# Substitutions in a minibinder against an FeS cluster biogenesis domain

A tyrosine on a strand of the target offered a binder both an aromatic ring to pack against and a hydroxyl to hydrogen-bond with. The same site held a methionine, a lysine and a loop of consecutive acidic residues. The target was an FeS cluster biogenesis domain-containing protein from Bacillaceae, and the binder was a three-helix minibinder of 87 residues.

Target sequence: MDVRIKHAAAQELKKYEYNENEGVRIEAVFVGSCSIYAEHYLKIDEEHEDDDCFGIEGIPVLVSKESQKHLHNRITLDFNSTMGFKLSSDEEVYRYNLKLERV

Starting binder sequence: SLPAARRLIREIDELQRIVERAIARARNMIRNGRGSPEVDEHLAVFKRTHGQLEQLKEELRQGKNVADYREEADEIRRLVERKIAQL

Computed backbone of the complex, before any changes:
Amino acid sequence: MDVRIKHAAAQELKKYEYNENEGVRIEAVFVGSCSIYAEHYLKIDEEHEDDDCFGIEGIPVLVSKESQKHLHNRITLDFNSTMGFKLSSDEEVYRYNLKLERV
Amino acid sequence: SLPAARRLIREIDELQRIVERAIARARNMIRNGRGSPEVDEHLAVFKRTHGQLEQLKEELRQGKNVADYREEADEIRRLVERKIAQL
């Protein structure tokens, strides 16, 4: 999996405080029994056993292997003050205005 | 500006009509026994995109920054056109 964090998103992420074993979790959760849709979340969380960890712009980014099943191979996190955090792939925008929330 | 926001809303309306035609095409393929996991994925993406475009129009009506929304609408148009070409 290829994870990209745009510069504006990296700067915004750095405004938050992280404990020593914490990173930014990008989560995709399958919803529904017959749907290929997932819900998407952005969280401050500790690494779990099922995670792949990506060091991007000095930020540990966590994506579980389960979440990766519901994401395209290349994902991008961007930010601007109007639309907030935006998560996308080369094929679609997953979600606008993601909130970075502590679990 | 208000005139610029109204113009962008009209452009987004036009893009929504394109997306609606793509949805209808995908549904017709499924109805005619030509469905597949790929067609299901396209349909899901088009439905999500339609809702996102509706939200962008609503925020433009509220007076949000037109320049940011114009750039985003252009990106969505490129993604939609690519996805339609795959259908």

All structures and binding outcomes described here were computed rather than measured.

The binder faced the target with helices 2 and 3. Its Q52 and E72 met that tyrosine, Y96, while its R48, R82 and K83 engaged the target's acidic D90, E91 and E92. Each round applied substitutions to the best design so far, called the reference.

## Round 1: E41R and E72D

Binding to the target under E41R and E72D was predicted to be impaired. Binder E72 had formed a salt bridge with target K86 and a hydrogen bond with target Y96, which a shorter aspartate might fail to reach. Arginine at binder position 41 could have relieved repulsion from target E91 and E92, but the variant could not be placed reliably, so neither idea could be checked. The starting design remained the reference.

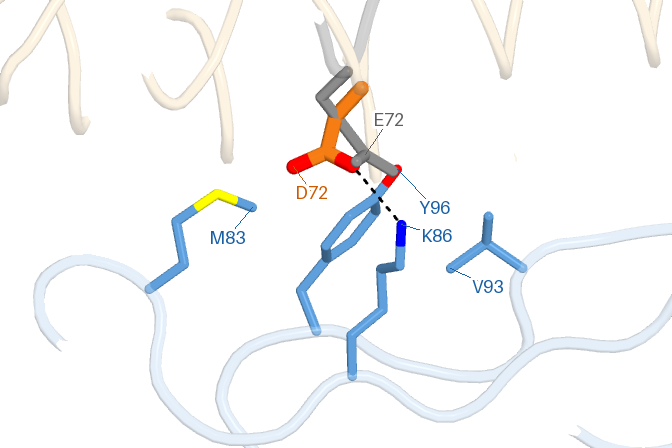
E72D beside target M83, K86, V93 and Y96, with the old side chain gray, the new one orange and target residues blue. The close-ups each come from a single predicted structure, whose polar contacts are dashed; a bond that most other predictions lack is treated as absent in the text.

## Round 2: D40N and A44V

Against the reference, the D40N and A44V variant tied on predicted affinity. In helix 2, position 40 made no lasting contact as either acid or amide, and position 44 only grazed target I36 as either alanine or valine. Neither substitution was kept.

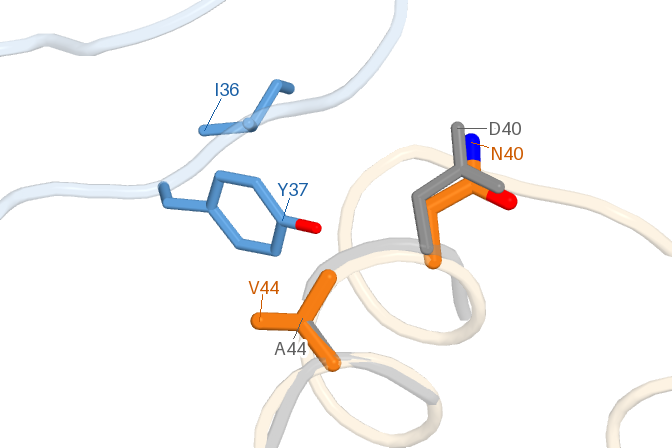
A44V and D40N with target I36 and Y37.

## Round 3: E59W and K83R

For E59W and K83R, the model reported greatly improved binding. Binder E59, in helix 2, had lacked a stable partner, whereas tryptophan lay against target M83, Y96 and N97. Its broad ring plausibly suited the sulfur-containing and aromatic side chains there.

In helix 3, R83 retained the lysine's salt bridge with target E91 and added a hydrogen bond to that residue's backbone. Binder N65 also settled against target T82. The substitutions' contributions could not be separated, and both entered the new reference.

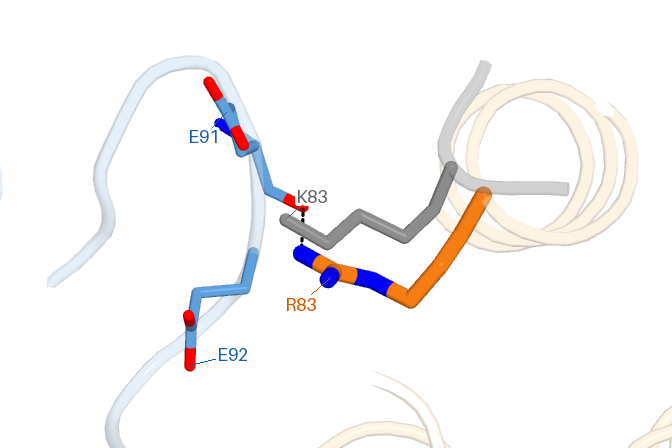
K83R with target E91 and E92.

## Round 4: A24K and W59F

The A24K and W59F variant showed much poorer computed binding and was dropped. Phenylalanine still touched target M83 but lost Y96 and N97, suggesting that a smaller aromatic ring could not span the patch. Binder position 24, in helix 1, stayed out of the interface, although an indirect effect remained possible.

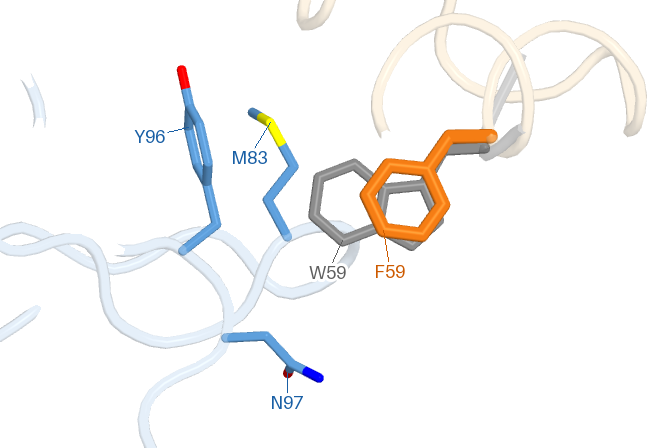
W59F with target M83, Y96 and N97.

## Round 5: E72R and R83N

E72R and R83N left the binder's modelled hold on the target far looser. The binder adopted a different pose, in which neither new residue had a steady partner and the salt bridges these positions had made with target K86 and E91 were gone. Placing a positive charge opposite the target's lysine probably contributed. The reference stood.

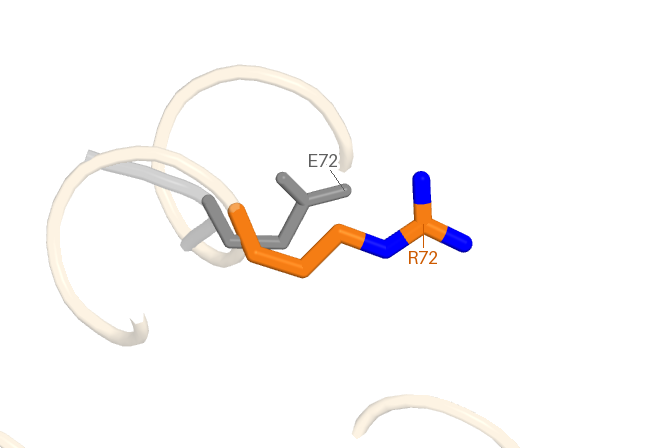
E72R, with the reference binder superimposed on the variant's pose.

## Round 6: R48W and W59M

Predicted binding under R48W and W59M was severely impaired, and the pair was discarded. Binder R48 had paired with target E92 and hydrogen-bonded to the backbone of target I36. Tryptophan there replaced charge with bulk, while methionine removed the ring at binder position 59. No dependable complex emerged to show which mattered more.

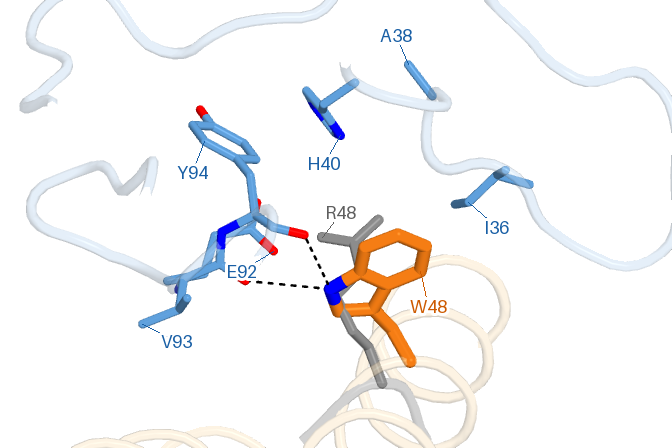
R48W with target I36, A38, H40, E92, V93 and Y94.

## Round 7: E75D and L79E

Against the reference, the E75D and L79E variant lost heavily on predicted affinity and was set aside. In helix 3, E75 had formed a salt bridge with target K86, and L79 had rested against target E91 and E92. A glutamate beside those acids would probably be repelled, though the variant's placement was too uncertain to confirm this.

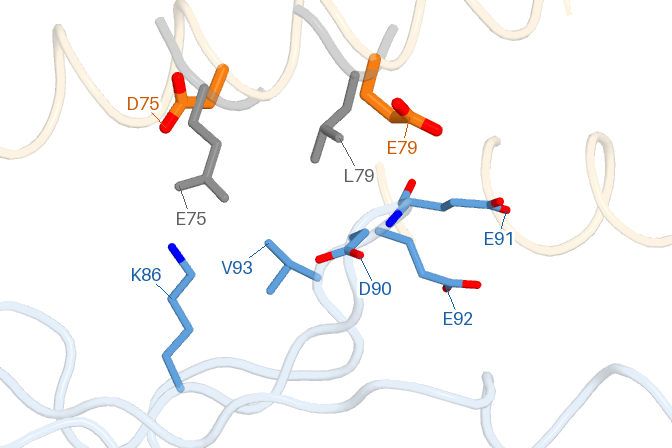
L79E and E75D with target K86, D90, E91, E92 and V93.

## Round 8: Y69S and R83Y

The model's output for Y69S and R83Y was sharply impaired binding. Serine removed the binder ring that had covered target T82 and M83, and tyrosine removed the charge that had paired with target E91. Either loss might explain the result, since no trustworthy pose was available to distinguish them. The reference was retained.

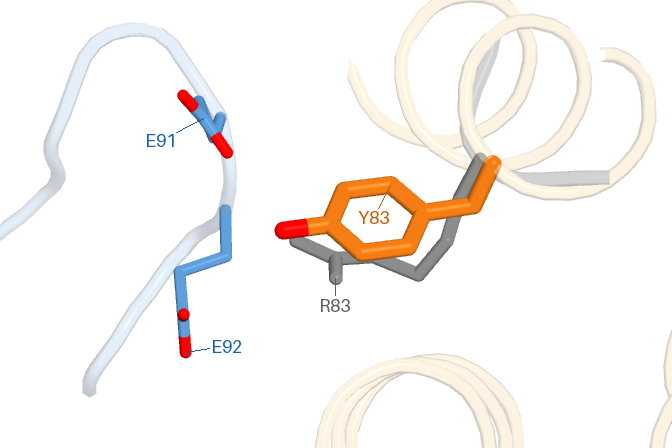
R83Y with target E91 and E92, the variant superimposed on the reference pose.

## Round 9: V45Y and W59I

The V45Y and W59I variant showed far poorer predicted binding and was not kept. Binder V45 had sat against target E92, where tyrosine may have been too bulky, and isoleucine lacked the flat face of binder W59. Both explanations were tentative because the bound arrangement was poorly defined.

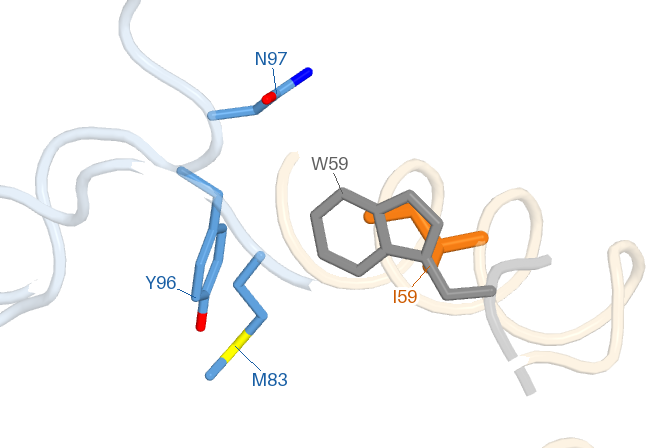
W59I with target M83, Y96 and N97.

## Round 10: Q52L and I76L

Q52L and I76L left the binder's predicted hold tighter than that of the reference. Binder L52 gave up glutamine's hydrogen bond to the backbone of target V93 but stayed against V93 and Y96. Binder I76 had only brushed target Y96, whereas L76 packed against V93. Together, the leucines probably made a better nonpolar cover for this patch.

Elsewhere, binder R48 gained a hydrogen bond to the backbone of target A38, and binder R83 lost its own to the backbone of target E91. This variant became the reference.

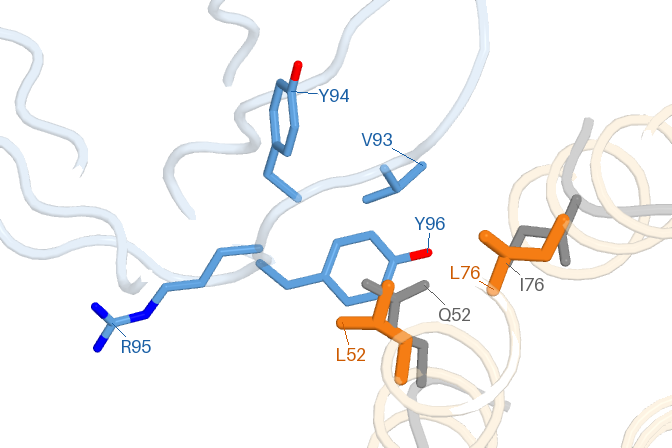
Q52L and I76L with target V93, Y94, R95 and Y96.

## Round 11: G35A and Q55E

Computed binding under G35A and Q55E was essentially preserved. Binder position 35 lay in a loop with no lasting target contact. Binder Q55 had leaned on target Y96, which E55 only skimmed, suggesting that this packing contributed little. The reference did not change.

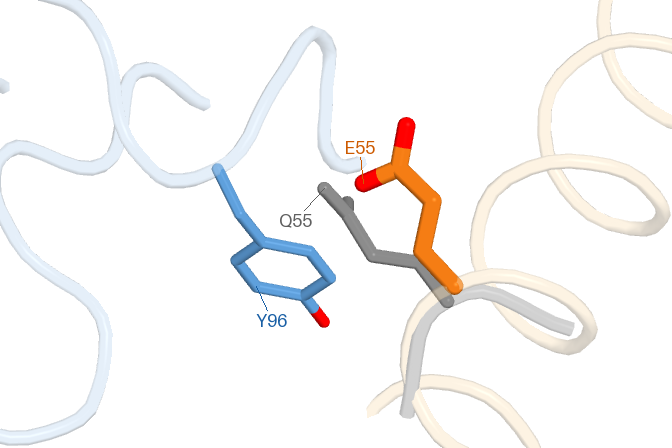
Q55E with target Y96.

## Round 12: L52F and D68M

Against the reference, the L52F and D68M variant lost on predicted affinity by a wide margin. Binder F52 spread across target V93 through Y96, and binder M68 touched target N80, T82 and M83 but lacked the aspartate's hydrogen bond to T82.

Meanwhile, binder A44 and L56 lost their packing against target I36 and Y96, respectively, and binder R48 lost its bond to target A38. The larger side chains may have won their contacts by displacing the rest of the interface. Neither was retained.

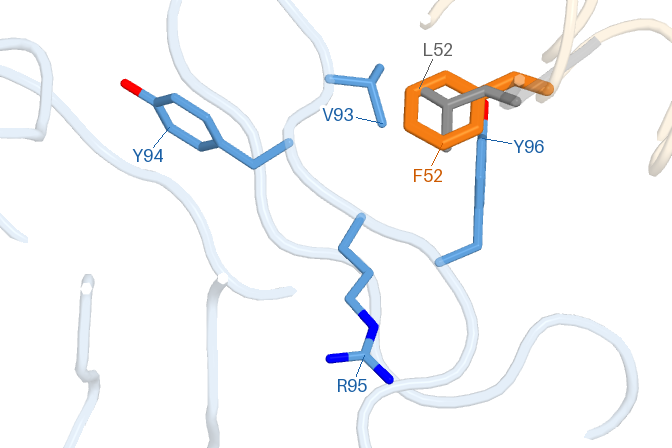
L52F with target V93, Y94, R95 and Y96.

## Round 13: L56D and L79M

For L56D and L79M, the model returned greatly impaired binding, so the reference stood. Binder D56 added a hydrogen bond to target Y96, where leucine had simply packed, and binder M79 reached target V93 as well as E91 and E92. However, binder W59 came away from target M83, and binder R48 lost its bond to target A38. Placing a carboxylate among nonpolar groups may have cost more than its hydrogen bond repaid.

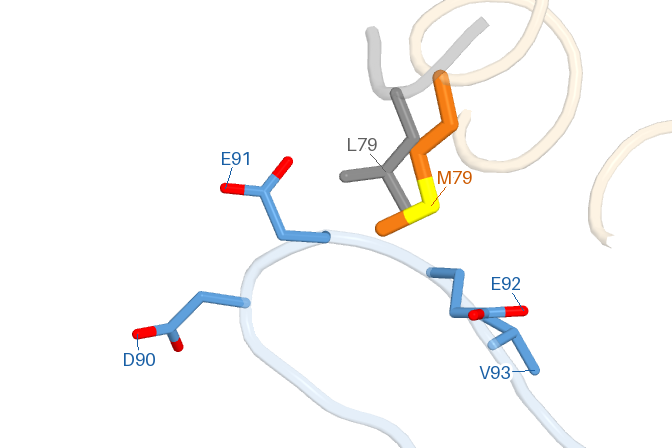
L79M with target D90, E91, E92 and V93.

## Round 14: R48N and Q55I

The R48N and Q55I variant showed about unchanged predicted binding and was not adopted. Binder N48 gave up the salt bridge with target E92 but hydrogen-bonded to target R95 and the backbone of V93 and Y94, which may have compensated. Binder I55 scarcely reached target Y96. At target T82, a backbone hydrogen bond from binder Y69 appeared as packing from binder D68 disappeared.

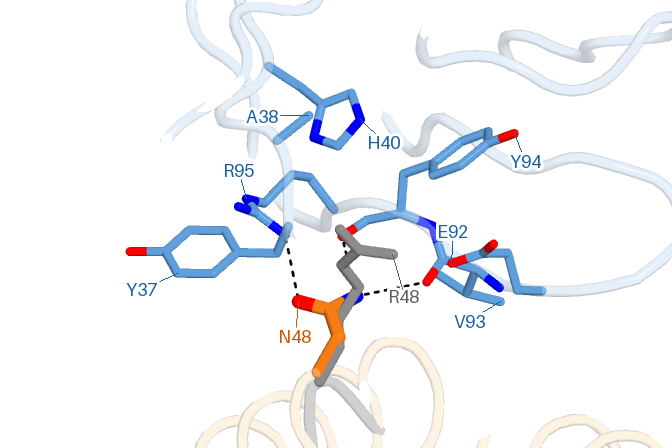
R48N with target Y37, A38, H40 and E92 through R95.

## Round 15: R48T and W59L

R48T and W59L left the modelled hold on the target looser. Binder T48 merely grazed target V93 and Y94, without the polar bonds that arginine or asparagine had made. Binder L59 kept target M83 but lost Y96 and N97. New contacts from binder K47 to the backbone of target C34, and from binder L56 to target M83, apparently fell short of compensating. Both substitutions were dropped.

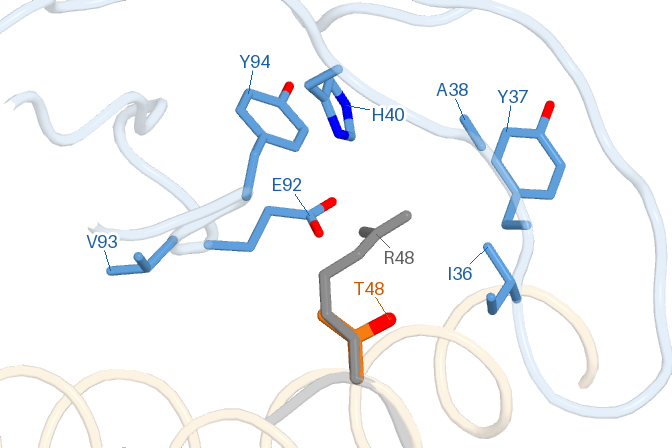
R48T with target I36, Y37, A38, H40 and E92 through Y94.

## Round 16: A44M and E75D

Binding under A44M and E75D was predicted to be roughly preserved, and the reference stayed. Binder position 44 moved its packing from target I36 to Y37, while the shorter D75 lost the salt bridge with target K86. That bridge was presumably either dispensable or offset by the methionine, which pointed to L79E as the likelier cause of the loss in round 7.

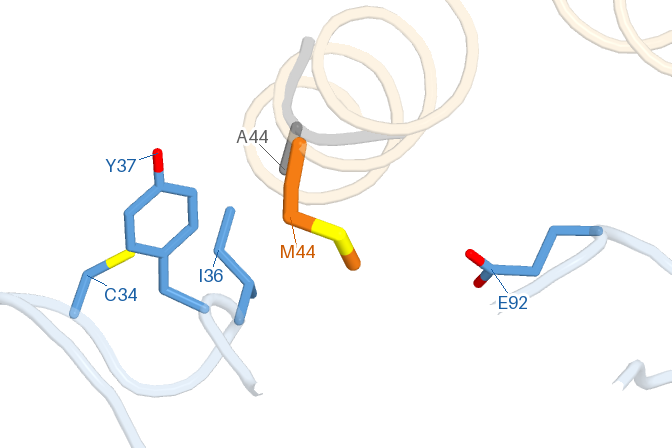
A44M with target C34, I36, Y37 and E92.

## Round 17: E41D and W59A

Against the reference, the E41D and W59A variant lost on computed affinity and was discarded. Binder D41 no longer rested on target I36, yet remained near the like charge of target E92. Binder A59 kept none of the tryptophan's contacts, a plausible source of the decline.

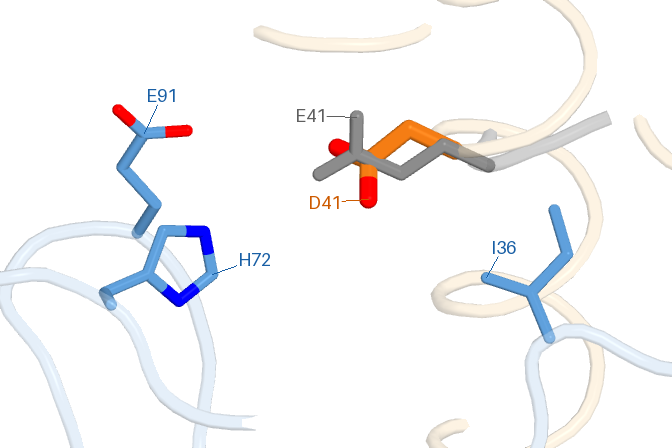
E41D with target I36, H72 and E91.

## Round 18: L2E and G35A

The model's output for L2E and G35A was essentially unaltered binding. Neither binder position, in helix 1 and a loop respectively, engaged the target steadily before or after, and neither substitution was carried forward.

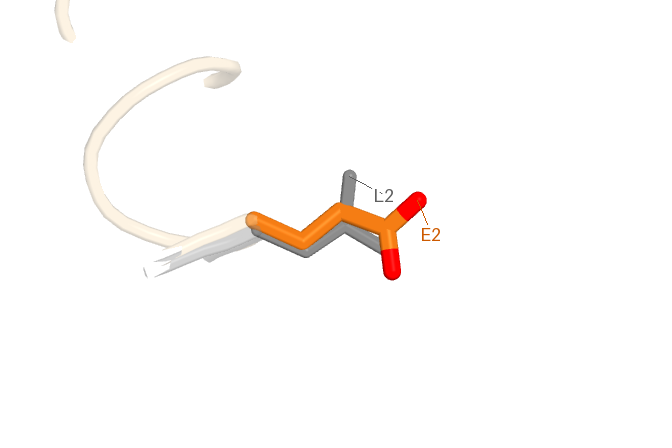
L2E on the binder, with no target residue near enough to be drawn.

## The design with Q52L, E59W, I76L and K83R

The best design overall came from round 10. Its predicted binding was far better than that of the start, and its interface was modelled with confidence.

Final binder sequence: SLPAARRLIREIDELQRIVERAIARARNMIRNGRGSPEVDEHLAVFKRTHGLLEQLKEWLRQGKNVADYREEADELRRLVERRIAQL

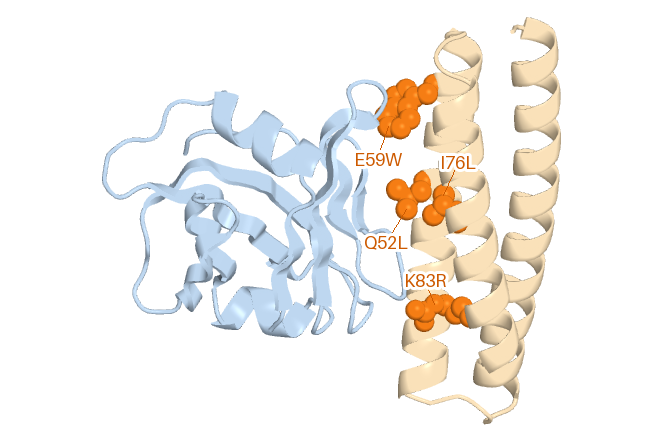
The whole final complex, with the target pale blue, the binder pale orange and the side chains that differ from the start as orange spheres.

The predictions favored a largely nonpolar cover over target M83, V93 and Y96, supplied by binder W59, Y69 and leucines at 52, 56 and 76. Every variant that replaced W59 fared worse, although each carried another substitution.

Around that cover, the favored binder placed E72 against target K86 and Y96, D68 against target T82, uncharged L79 against the acidic loop, and positive R83 against target E91. Binder position 48 appeared to need polar bonds, from either arginine or asparagine, while positions 2, 35, 40, 44, 55 and 75 tolerated some change.

Within the limits of paired substitutions, the predictions argued against acids at binder positions 56 and 79, bulky aromatics at 45, 48 and 52, and smaller side chains at 59 and 69. They also disfavored shortening or reversing the acid at 72 and removing the positive charge at 83.